User: What surface does this nanobody cover on signal peptidase I from Chloroflexota?

Target: MLKNLFNQKINIIEKSMEPSLLNGSSIIMRKIIFFYKPKRFDIVHFKNNKKNLIKRVVGLSNETIQVRKGILIINGKRISENYISRNHIFDFPEIVIGKGELFVMGDSRKISIDSRKFGPVKTKNILSFYRF

Starting nanobody: QVQLQESGGGLVQAGGSLRLSCAVSGSTLSNLNMGWYRQAPGKQREFVASILSDGETYYRDSVKGRFTISRDNAKNTVYLQMNSLKPEDTAVYYCNAAYSDGSGNPGGEYYWGQGTQVTVSS

In silico complex, binder last:
């Protein structure tokens, strides 16, 4: 296919995006050449402390984010999350996402190490994304 | 079950330093991901720094190079060394803990301290 200059195949070798991306599977992602304009629910690839990570964008720049009783709340509004199981969803207090930052979470909410642990990530550090 | 006690806040002039401590009881640091958050007057709480159970550290960009998170497993205590303090660092600083394997109390996985006030005068 003619997409090779703008795409990359990424092999998934961990479980934090299960069941959406299974350990041992692969995904074709769009490379960020110039500017990435984030959209909520994008799956993104980035480096953090020299590790390559794949997570879902859940919160966007300048938003507040909270999980209360298993429900994602963005800027005080409930947001449906069809890609996760509601079991073992852990609450997270309301915090602000800074300018030029994204709050990312793995779909396997119990096991994922993500922005709930390491804080928001910079939009400019996103290397590639997948958008439905 | 996990309890957190912050200390070390206070009033300091710009350019000064403070070291915050978070004493942990109810579990050992090897089982916990630890973090610091802050809430400035009229603002919402924001991430500052974290140290995971494996020792890996993360920092908000605005504090990187000025703040250092560390731990002493023998004392079961996490520290935030804050150097080159600025008036915009004025906030209540909260210590935070979560079990690293996700095994904590469902719906209450995250444990918080009471907060300690840091005030940086110009």
């Amino acid at each position: 296919m003619l997409k090779n200059l703008f795409n990359q195949k990424i092999n998934i070798i961990e479980k934090s995006m299960e069941p959406s991306l299974l350990n041992g599977s692969s995904i074709i992602m769009r490379k960020i050449i110039f500017f990435y304009k984030p959209k909520r629910f994008d799956i993104v690839h980035f480096k953090n402390n020299k590790k390559n990570l794949i997570k879902r964008v859940v919160g966007l720049s300048n938003e507040t984010i909270q999980v209360r009783k298993g429900i994602l709340i963005i800027n005080g509004k409930r947001i449906s999350e069809n890609y996760i199981s509601r079991n073992h969803i852990f609450d997270f207090p309301e915090i602000v996402i800074g300018k030029g930052e994204l709050f990312v979470m793995g779909d396997s909410r119990k096991i994922s190490i993500d922005s709930r642990k390491f804080g928001p990530v910079k939009t400019k550090n996103i290397l590639s994304f997948y958008r439905f | 079950q996990v309890q957190l006690q912050e200390s070390g806040g206070g009033l300091v002039q710009a350019g000064g330093s403070l070291r915050l401590s978070c004493a942990v009881s109810g579990s050992t640091l090897s089982n916990l991901n630890m973090g610091w958050y802050r809430q400035a007057p009229g603002k919402q709480r924001e991430f500052v720094a974290s140290i995971l159970s494996d020792g890996e550290t993360y920092y908000r960009d605005s504090v990187k190079g000025r703040f250092t998170i560390s731990r002493d497993n023998a004392k079961n205590t996490v520290y935030l060394q804050m150097n080159s303090l600025k008036p915009e660092d004025t906030a209540v600083y909260y210590c935070n803990a979560a079990y690293s394997d996700g095994s904590g109390n469902p719906g209450g996985e995250y444990y918080w301290g009471q907060g300690t006030q840091v005030t940086v005068s110009s």

Model: It covers loops and strands, including the target's largely hydrophobic Phe90 to Val96 stretch, the Lys117 and Phe118 loop, and the area around Asn49. Both CDRs and framework take part. Numbering is sequential along each chain, with no antibody scheme. Every structure and binding effect here is computed, not measured.

User: Binder Thr57 in CDR2 hydrogen-bonds through its backbone to target Asn49, while CDR3's Ala98 and Asn105 graze target Lys117 and Phe90, respectively. Is p.Thr57Ile with p.Ala98Tyr and p.Asn105Gln deleterious to binding?

Model: Yes, it is predicted to be severely deleterious. No reliable complex emerges. Tyrosine may crowd target Lys117, but no swap is isolated. The starting nanobody remains the working design, which changes only when a mutant beats it.

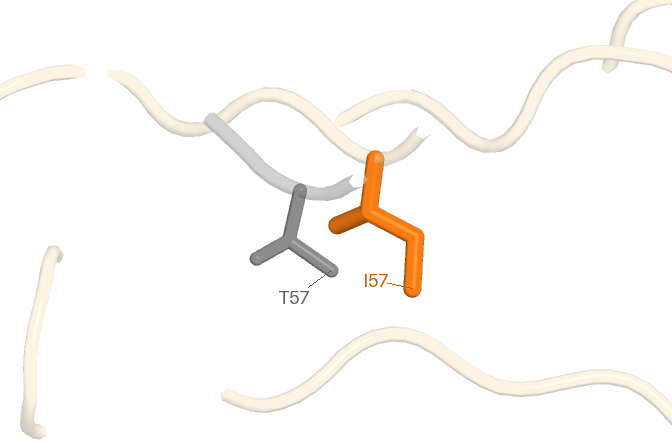
The p.Thr57Ile site, with the old side chain gray and the new orange; target residues, blue in close-ups, are too distant to appear. Throughout, dashed lines are the polar contacts of just the one model drawn; the description keeps to bonds found in a majority of the models.

User: Binder Asn31 in CDR1 and Asp101 in CDR3 have no lasting target contacts. Is p.Asn31Ile with p.Asp101Ser neutral for binding?

Model: No, it is predicted to be beneficial. Ile31 stays unengaged, while Ser101 rests against target Ile111. A small, uncharged residue may suit that hydrophobic neighbour better, though either swap could contribute. Both enter the working design.

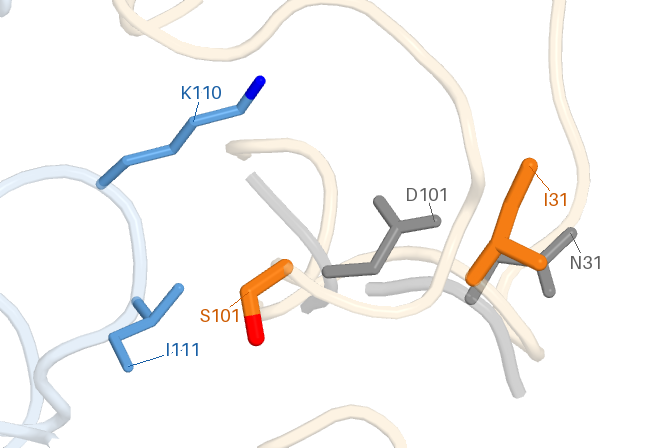
The p.Asp101Ser and p.Asn31Ile swaps, with target Lys110 and Ile111.

User: Binder Asn33 in CDR1 lies against target Lys117, and Ser50 in CDR2 hydrogen-bonds to that lysine's backbone. Predict the consequence of p.Asn33Leu with p.Ser50Ala for target engagement.

Model: Probably much weaker engagement. The mutant cannot be placed with confidence, perhaps because both swaps remove polar groups beside target Lys117.

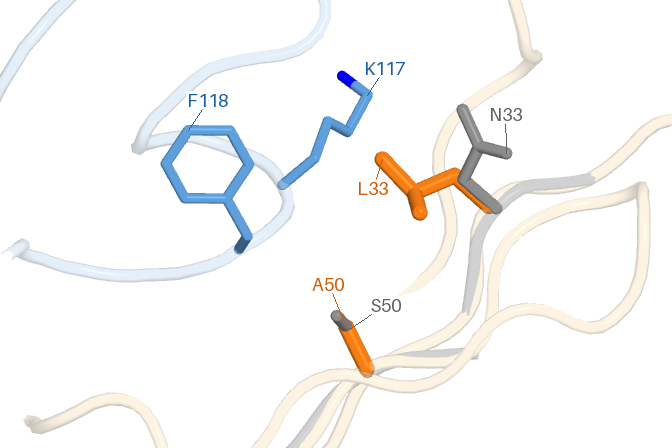
The p.Asn33Leu and p.Ser50Ala mutant laid onto the earlier pose, with target Lys117 and Phe118.

User: Binder Tyr58 in CDR2 nestles against target Asn48, Asn49 and Phe118, and Gly107 in CDR3 brushes target Phe90. Does p.Tyr58Trp with p.Gly107Gln improve binding over the working design?

Model: No, predicted binding declines sharply, leaving no convincing complex. Tryptophan may be too bulky for the tyrosine's niche, or glutamine may disturb CDR3.

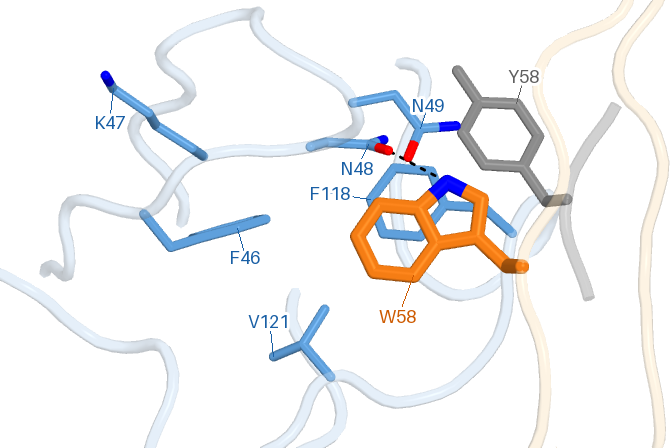
The p.Tyr58Trp swap, with target residues including Asn48, Asn49 and Phe118.

User: Binder Asn33 still leans on target Lys117. Compare the p.Asn33His mutant with the working design: which binds more tightly?

Model: The mutant is predicted to. His33 keeps the contact with target Lys117 and also reaches Ile113. Its ring probably offers more surface while staying polar. This swap joins the working design.

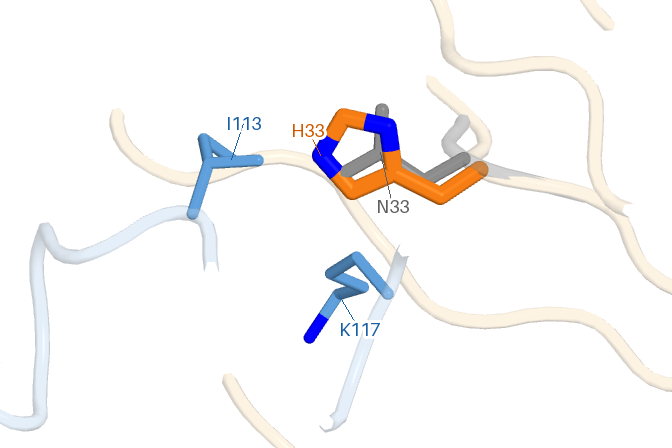
The p.Asn33His swap, with target Ile113 and Lys117.

User: Binder Thr28 in CDR1 has no stable target contact, and Gly107 skims target Phe90. Is it true that p.Thr28Ile with p.Gly107Pro would leave binding unaffected?

Model: No, modelled binding drops steeply. Ile28 finds no partner, Pro107 grazes target Ile89, and CDR3's Tyr110 loses its hydrogen bond to target Lys117. Proline may reshape the loop unfavorably in this sequence, though its effect is not isolated.

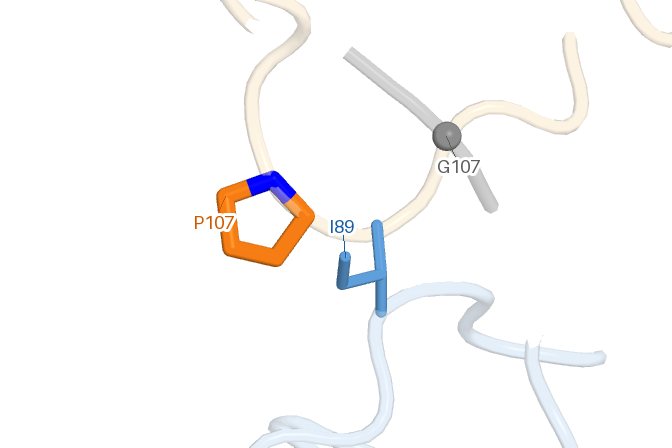
The p.Gly107Pro swap near target Ile89, with the old binder laid onto the new pose.

User: Binder Gly108 in CDR3 lightly contacts target Phe90 and Asp91. Is p.Gly108Lys deleterious to binding?

Model: No, it is predicted to be about neutral. Lys108 makes no lasting contact, so it may face solvent, while framework Gln44 gains contact with target Thr64. The working design keeps glycine.

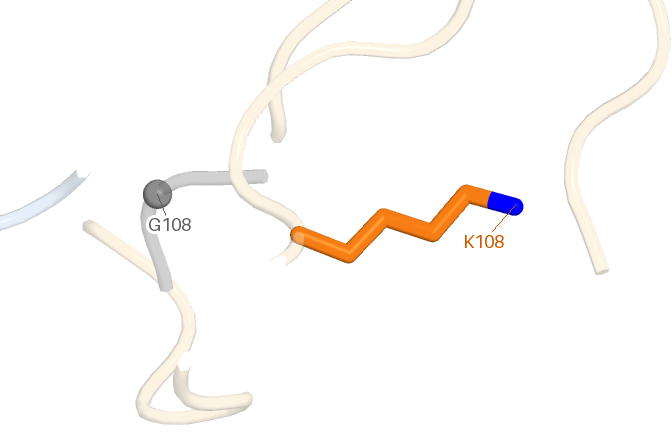
The p.Gly108Lys swap, with the old binder laid onto the new pose and no target residue near enough to draw.

User: Binder Ser50 bonds to the target's Lys117 backbone, and Tyr58 sits against target Asn48, Asn49 and Phe118. Is p.Ser50Val with p.Tyr58His a neutral change?

Model: No, it is predicted to be highly detrimental, with no dependable binding arrangement. Valine lacks serine's hydroxyl and histidine has a smaller ring than tyrosine; either could matter.

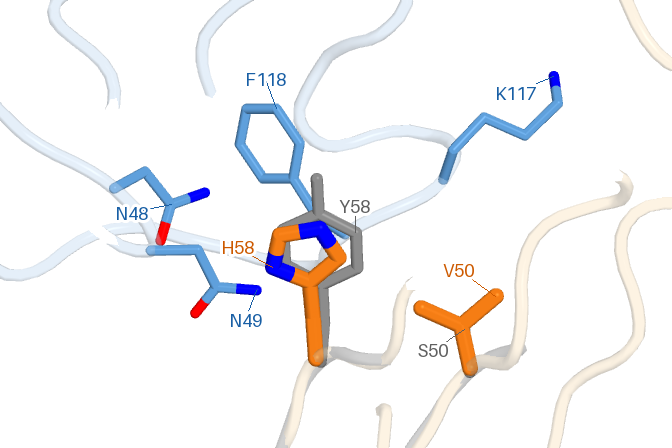
The p.Tyr58His and p.Ser50Val mutant laid onto the earlier pose, with target Asn48, Asn49, Lys117 and Phe118.

User: Given that same Ser50 bond, and binder Gly107's glancing contact with target Phe90, what would p.Ser50Tyr with p.Gly107Lys do to engagement?

Model: It is expected to weaken greatly. The mutant's placement is uncertain. Tyrosine has a hydroxyl, but probably holds it too far out to replace serine's, and the lysine may contribute too.

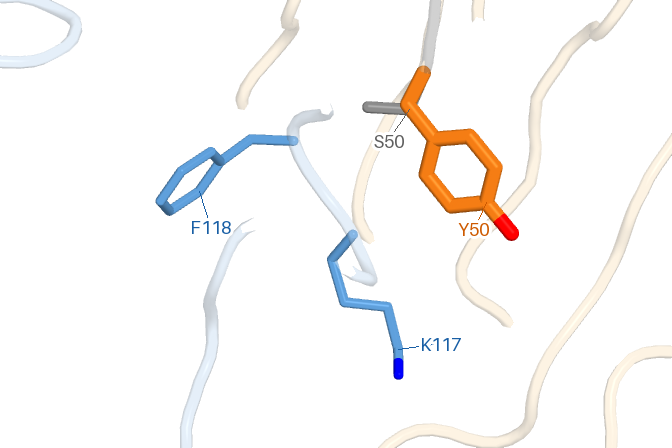
The p.Ser50Tyr swap laid onto the earlier pose, with target Lys117 and Phe118.

User: Binder Ala98 just reaches target Lys117, and Gly108 brushes target Phe90 and Asp91. Compared with the working design, does p.Ala98Gln with p.Gly108Met bind better?

Model: No, computed binding declines markedly. Gln98 hydrogen-bonds to target Lys117, binder Tyr110 loses its own bond to that lysine, and Met108 is unengaged. Glutamine may displace a more useful partner. Added contacts from binder Gln44 and Leu52 to target Thr64 and Ile113 do not compensate.

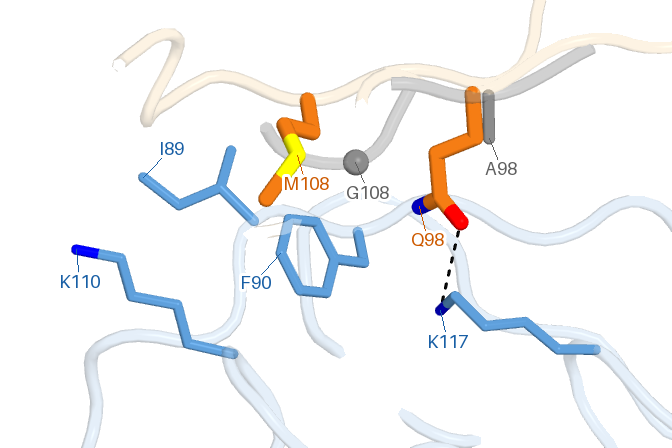
The p.Ala98Gln and p.Gly108Met swaps, with target Ile89, Phe90, Lys110 and Lys117.

User: Take p.Ser50Gly alone, at the serine bonded to the target's Lys117 backbone. Which binds more tightly, this mutant or the working design?

Model: The working design, by a wide predicted margin. The mutant yields no trustworthy complex. This lone swap points to the serine itself, probably its hydrogen bond, although glycine's flexibility could also hurt.

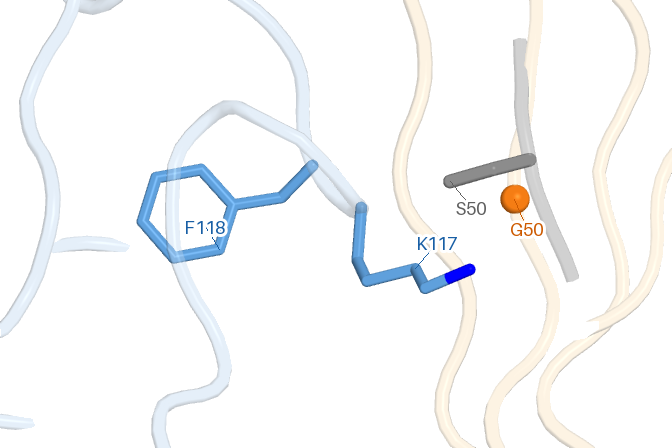
The p.Ser50Gly swap, with target Lys117 and Phe118.

User: Binder Tyr110 lies against target Phe92 and Pro93 and hydrogen-bonds to Lys117 and the Arg116 backbone. Binder Ala98 and Gly108 retain their light contacts. Would p.Ala98Thr, p.Gly108Met and p.Tyr110Phe together leave binding unaffected?

Model: No, predicted binding falls a long way. Phe110 contacts target Phe92, Pro93 and Arg116 but forms no hydrogen bonds. Thr98 bonds to target Lys117, and Met108 has no steady partner. The missing tyrosine hydroxyl is a plausible cause, though not an isolated one.

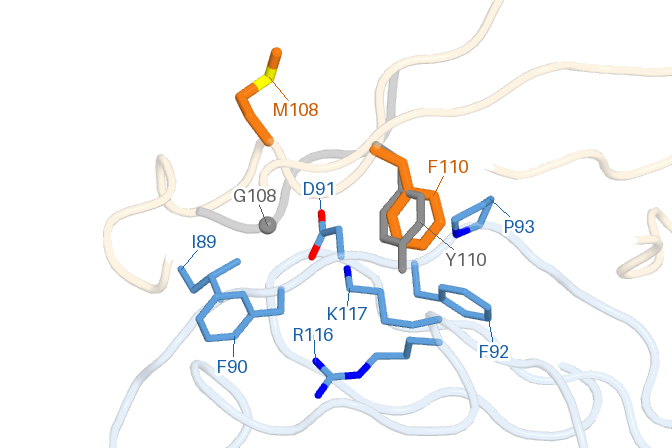
The p.Tyr110Phe and p.Gly108Met swaps, with target residues including Phe92, Pro93, Arg116 and Lys117.

User: Binder His33 contacts target Ile113 and Lys117, while Ser101 now grazes target Lys110 and Ile111. Is p.His33Leu with p.Ser101Gly deleterious?

Model: Yes, strongly so in the prediction, and no clear placement emerges. Both Leu33 mutants fare badly, suggesting that this site prefers a polar residue, but each carries another swap.

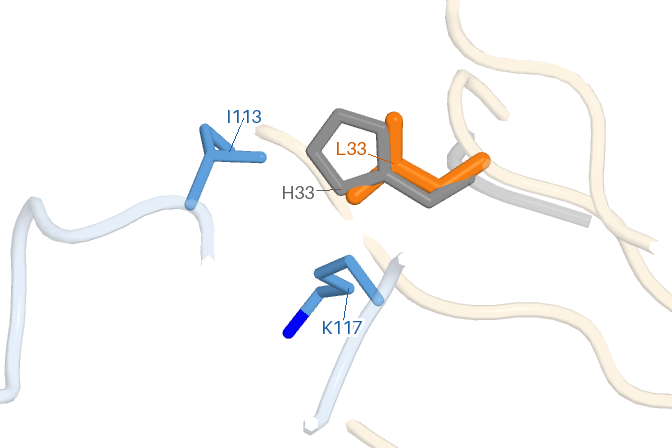
The p.His33Leu swap laid onto the earlier pose, with target Ile113 and Lys117.

User: Binder Glu56 in CDR2 hydrogen-bonds to target Asn49, and Ser50 to the target's Lys117 backbone. Is p.Ser50Ala with p.Glu56Asp neutral as far as binding goes?

Model: No, it is predicted to be detrimental. Ala50 only skims target Lys117 and Phe118, and framework Arg60 loses its salt bridge to target Glu101. Binder Asp56 and Asp54 form salt bridges with target Lys51, while framework Tyr37 and Gln44 gain contacts with target Phe92 and Thr64. These gains may soften the loss of the serine's bond.

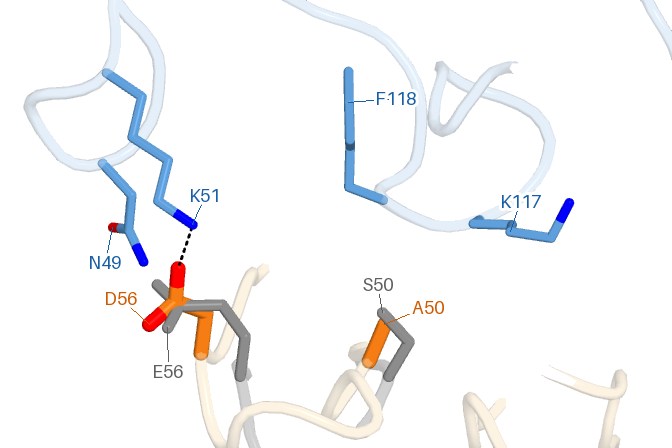
The p.Glu56Asp and p.Ser50Ala swaps, with target Asn49, Lys51, Lys117 and Phe118.

User: Binder Tyr58 adjoins target Asn48, Asn49 and Phe118, Gly107 brushes target Phe90, and Tyr110 bonds to target Arg116 and Lys117. Predict engagement after p.Tyr58Phe, p.Gly107Arg and p.Tyr110Trp.

Model: Probably far weaker. Phe58 keeps the same neighbours, Arg107 grazes target Ile89 and Phe90, and binder Leu52 gains contact with target Ile113. Trp110 spreads across target Phe92, Pro93, Ile95 and Arg116 without hydrogen bonding. Extra surface may not replace those bonds, though the other swaps could share the blame.

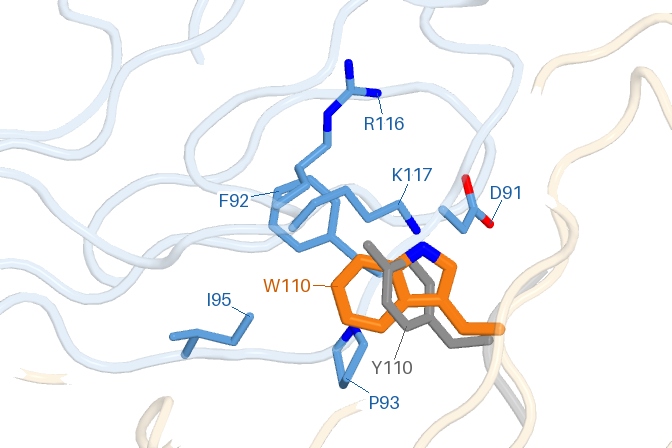
The p.Tyr110Trp swap, with target residues including Phe92, Pro93, Ile95 and Arg116.

User: Binder Tyr110 pairs those bonds with ring contacts to target Phe92 and Pro93. Does p.Tyr110Ile alone improve on the working design?

Model: No, predicted binding declines greatly. Ile110 scarcely reaches target Phe92 and Lys117. Framework Tyr37 and Gln44 gain hydrogen bonds to the target's Arg116 backbone and Glu94, but binder Arg60 loses its salt bridge. Isoleucine apparently replaces neither the ring nor the hydroxyl.

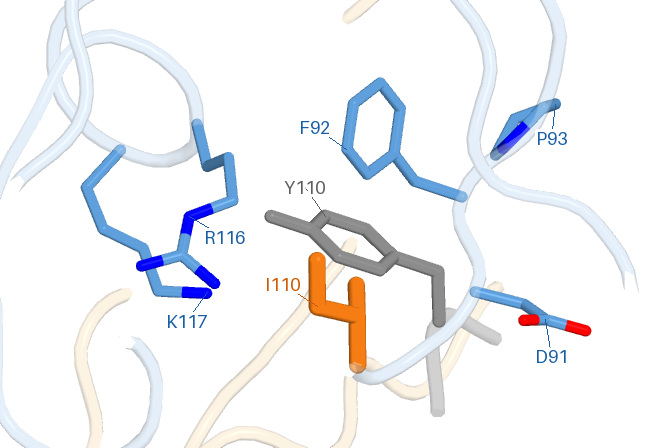
The p.Tyr110Ile swap, with target Asp91, Phe92, Pro93, Arg116 and Lys117.

User: In CDR3, Ala98 grazes target Lys117, Ser100 has no lasting contact, and Gly107 skims target Phe90. Compare the p.Ala98Ser, p.Ser100Asp and p.Gly107Pro mutant with the working design: which binds more tightly?

Model: The mutant, according to the prediction. Ser98 still grazes target Lys117, Asp100 remains unengaged, and Pro107 settles against target Lys110. Proline may steady the loop here, but it also appears in a much poorer mutant, so any benefit seems to depend on its companions. All three swaps are kept.

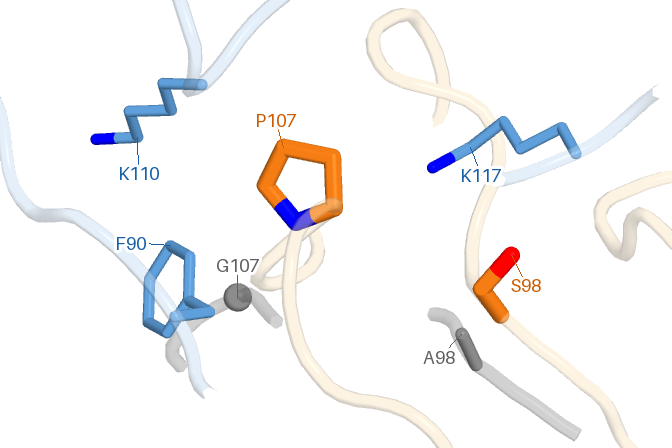
The p.Gly107Pro and p.Ala98Ser swaps, with target Phe90, Lys110 and Lys117.

User: Which design is best overall?

Model: The one carrying p.Asn31Ile, p.Asn33His, p.Ala98Ser, p.Ser100Asp, p.Asp101Ser and p.Gly107Pro. It is predicted to bind far better than the start, with a confidently modelled interface.

Final nanobody: QVQLQESGGGLVQAGGSLRLSCAVSGSTLSILHMGWYRQAPGKQREFVASILSDGETYYRDSVKGRFTISRDNAKNTVYLQMNSLKPEDTAVYYCNASYDSGSGNPPGEYYWGQGTQVTVSS

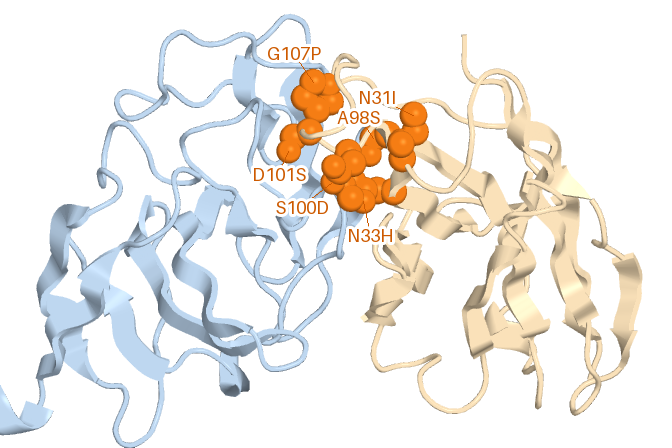
The final complex, with the target pale blue, the binder pale orange and side chains that differ from the start as orange spheres.

User: What does this target want from a binder?

Model: The predictions favor polar partners around target Lys117: histidine at binder position 33, serine's small hydroxyl at 50, and tyrosine at 110, whose ring also meets target Phe92. Single swaps support each choice.

Evidence from combined swaps more tentatively favors binder Tyr58 against target Phe118, a small residue at 98, Ser101 beside target Ile111 and, in the final sequence, Pro107 against target Lys110.

The framework, never varied, supplies aromatic Tyr37, Phe47 and Trp112 against target Ile95, Phe118 and Pro93, respectively, and a backbone bond from Arg45 to target Val96. Binder Glu56, Arg60 and Asp61 complement the charges of target Lys51, Glu101 and Lys122.

The predictions argue against replacing binder Ser50 or Tyr110 and, less firmly, against leucine at 33 or anything larger than serine at 98. They favor preserving the existing hydrogen bonds to target Lys117 over trading them for new contacts.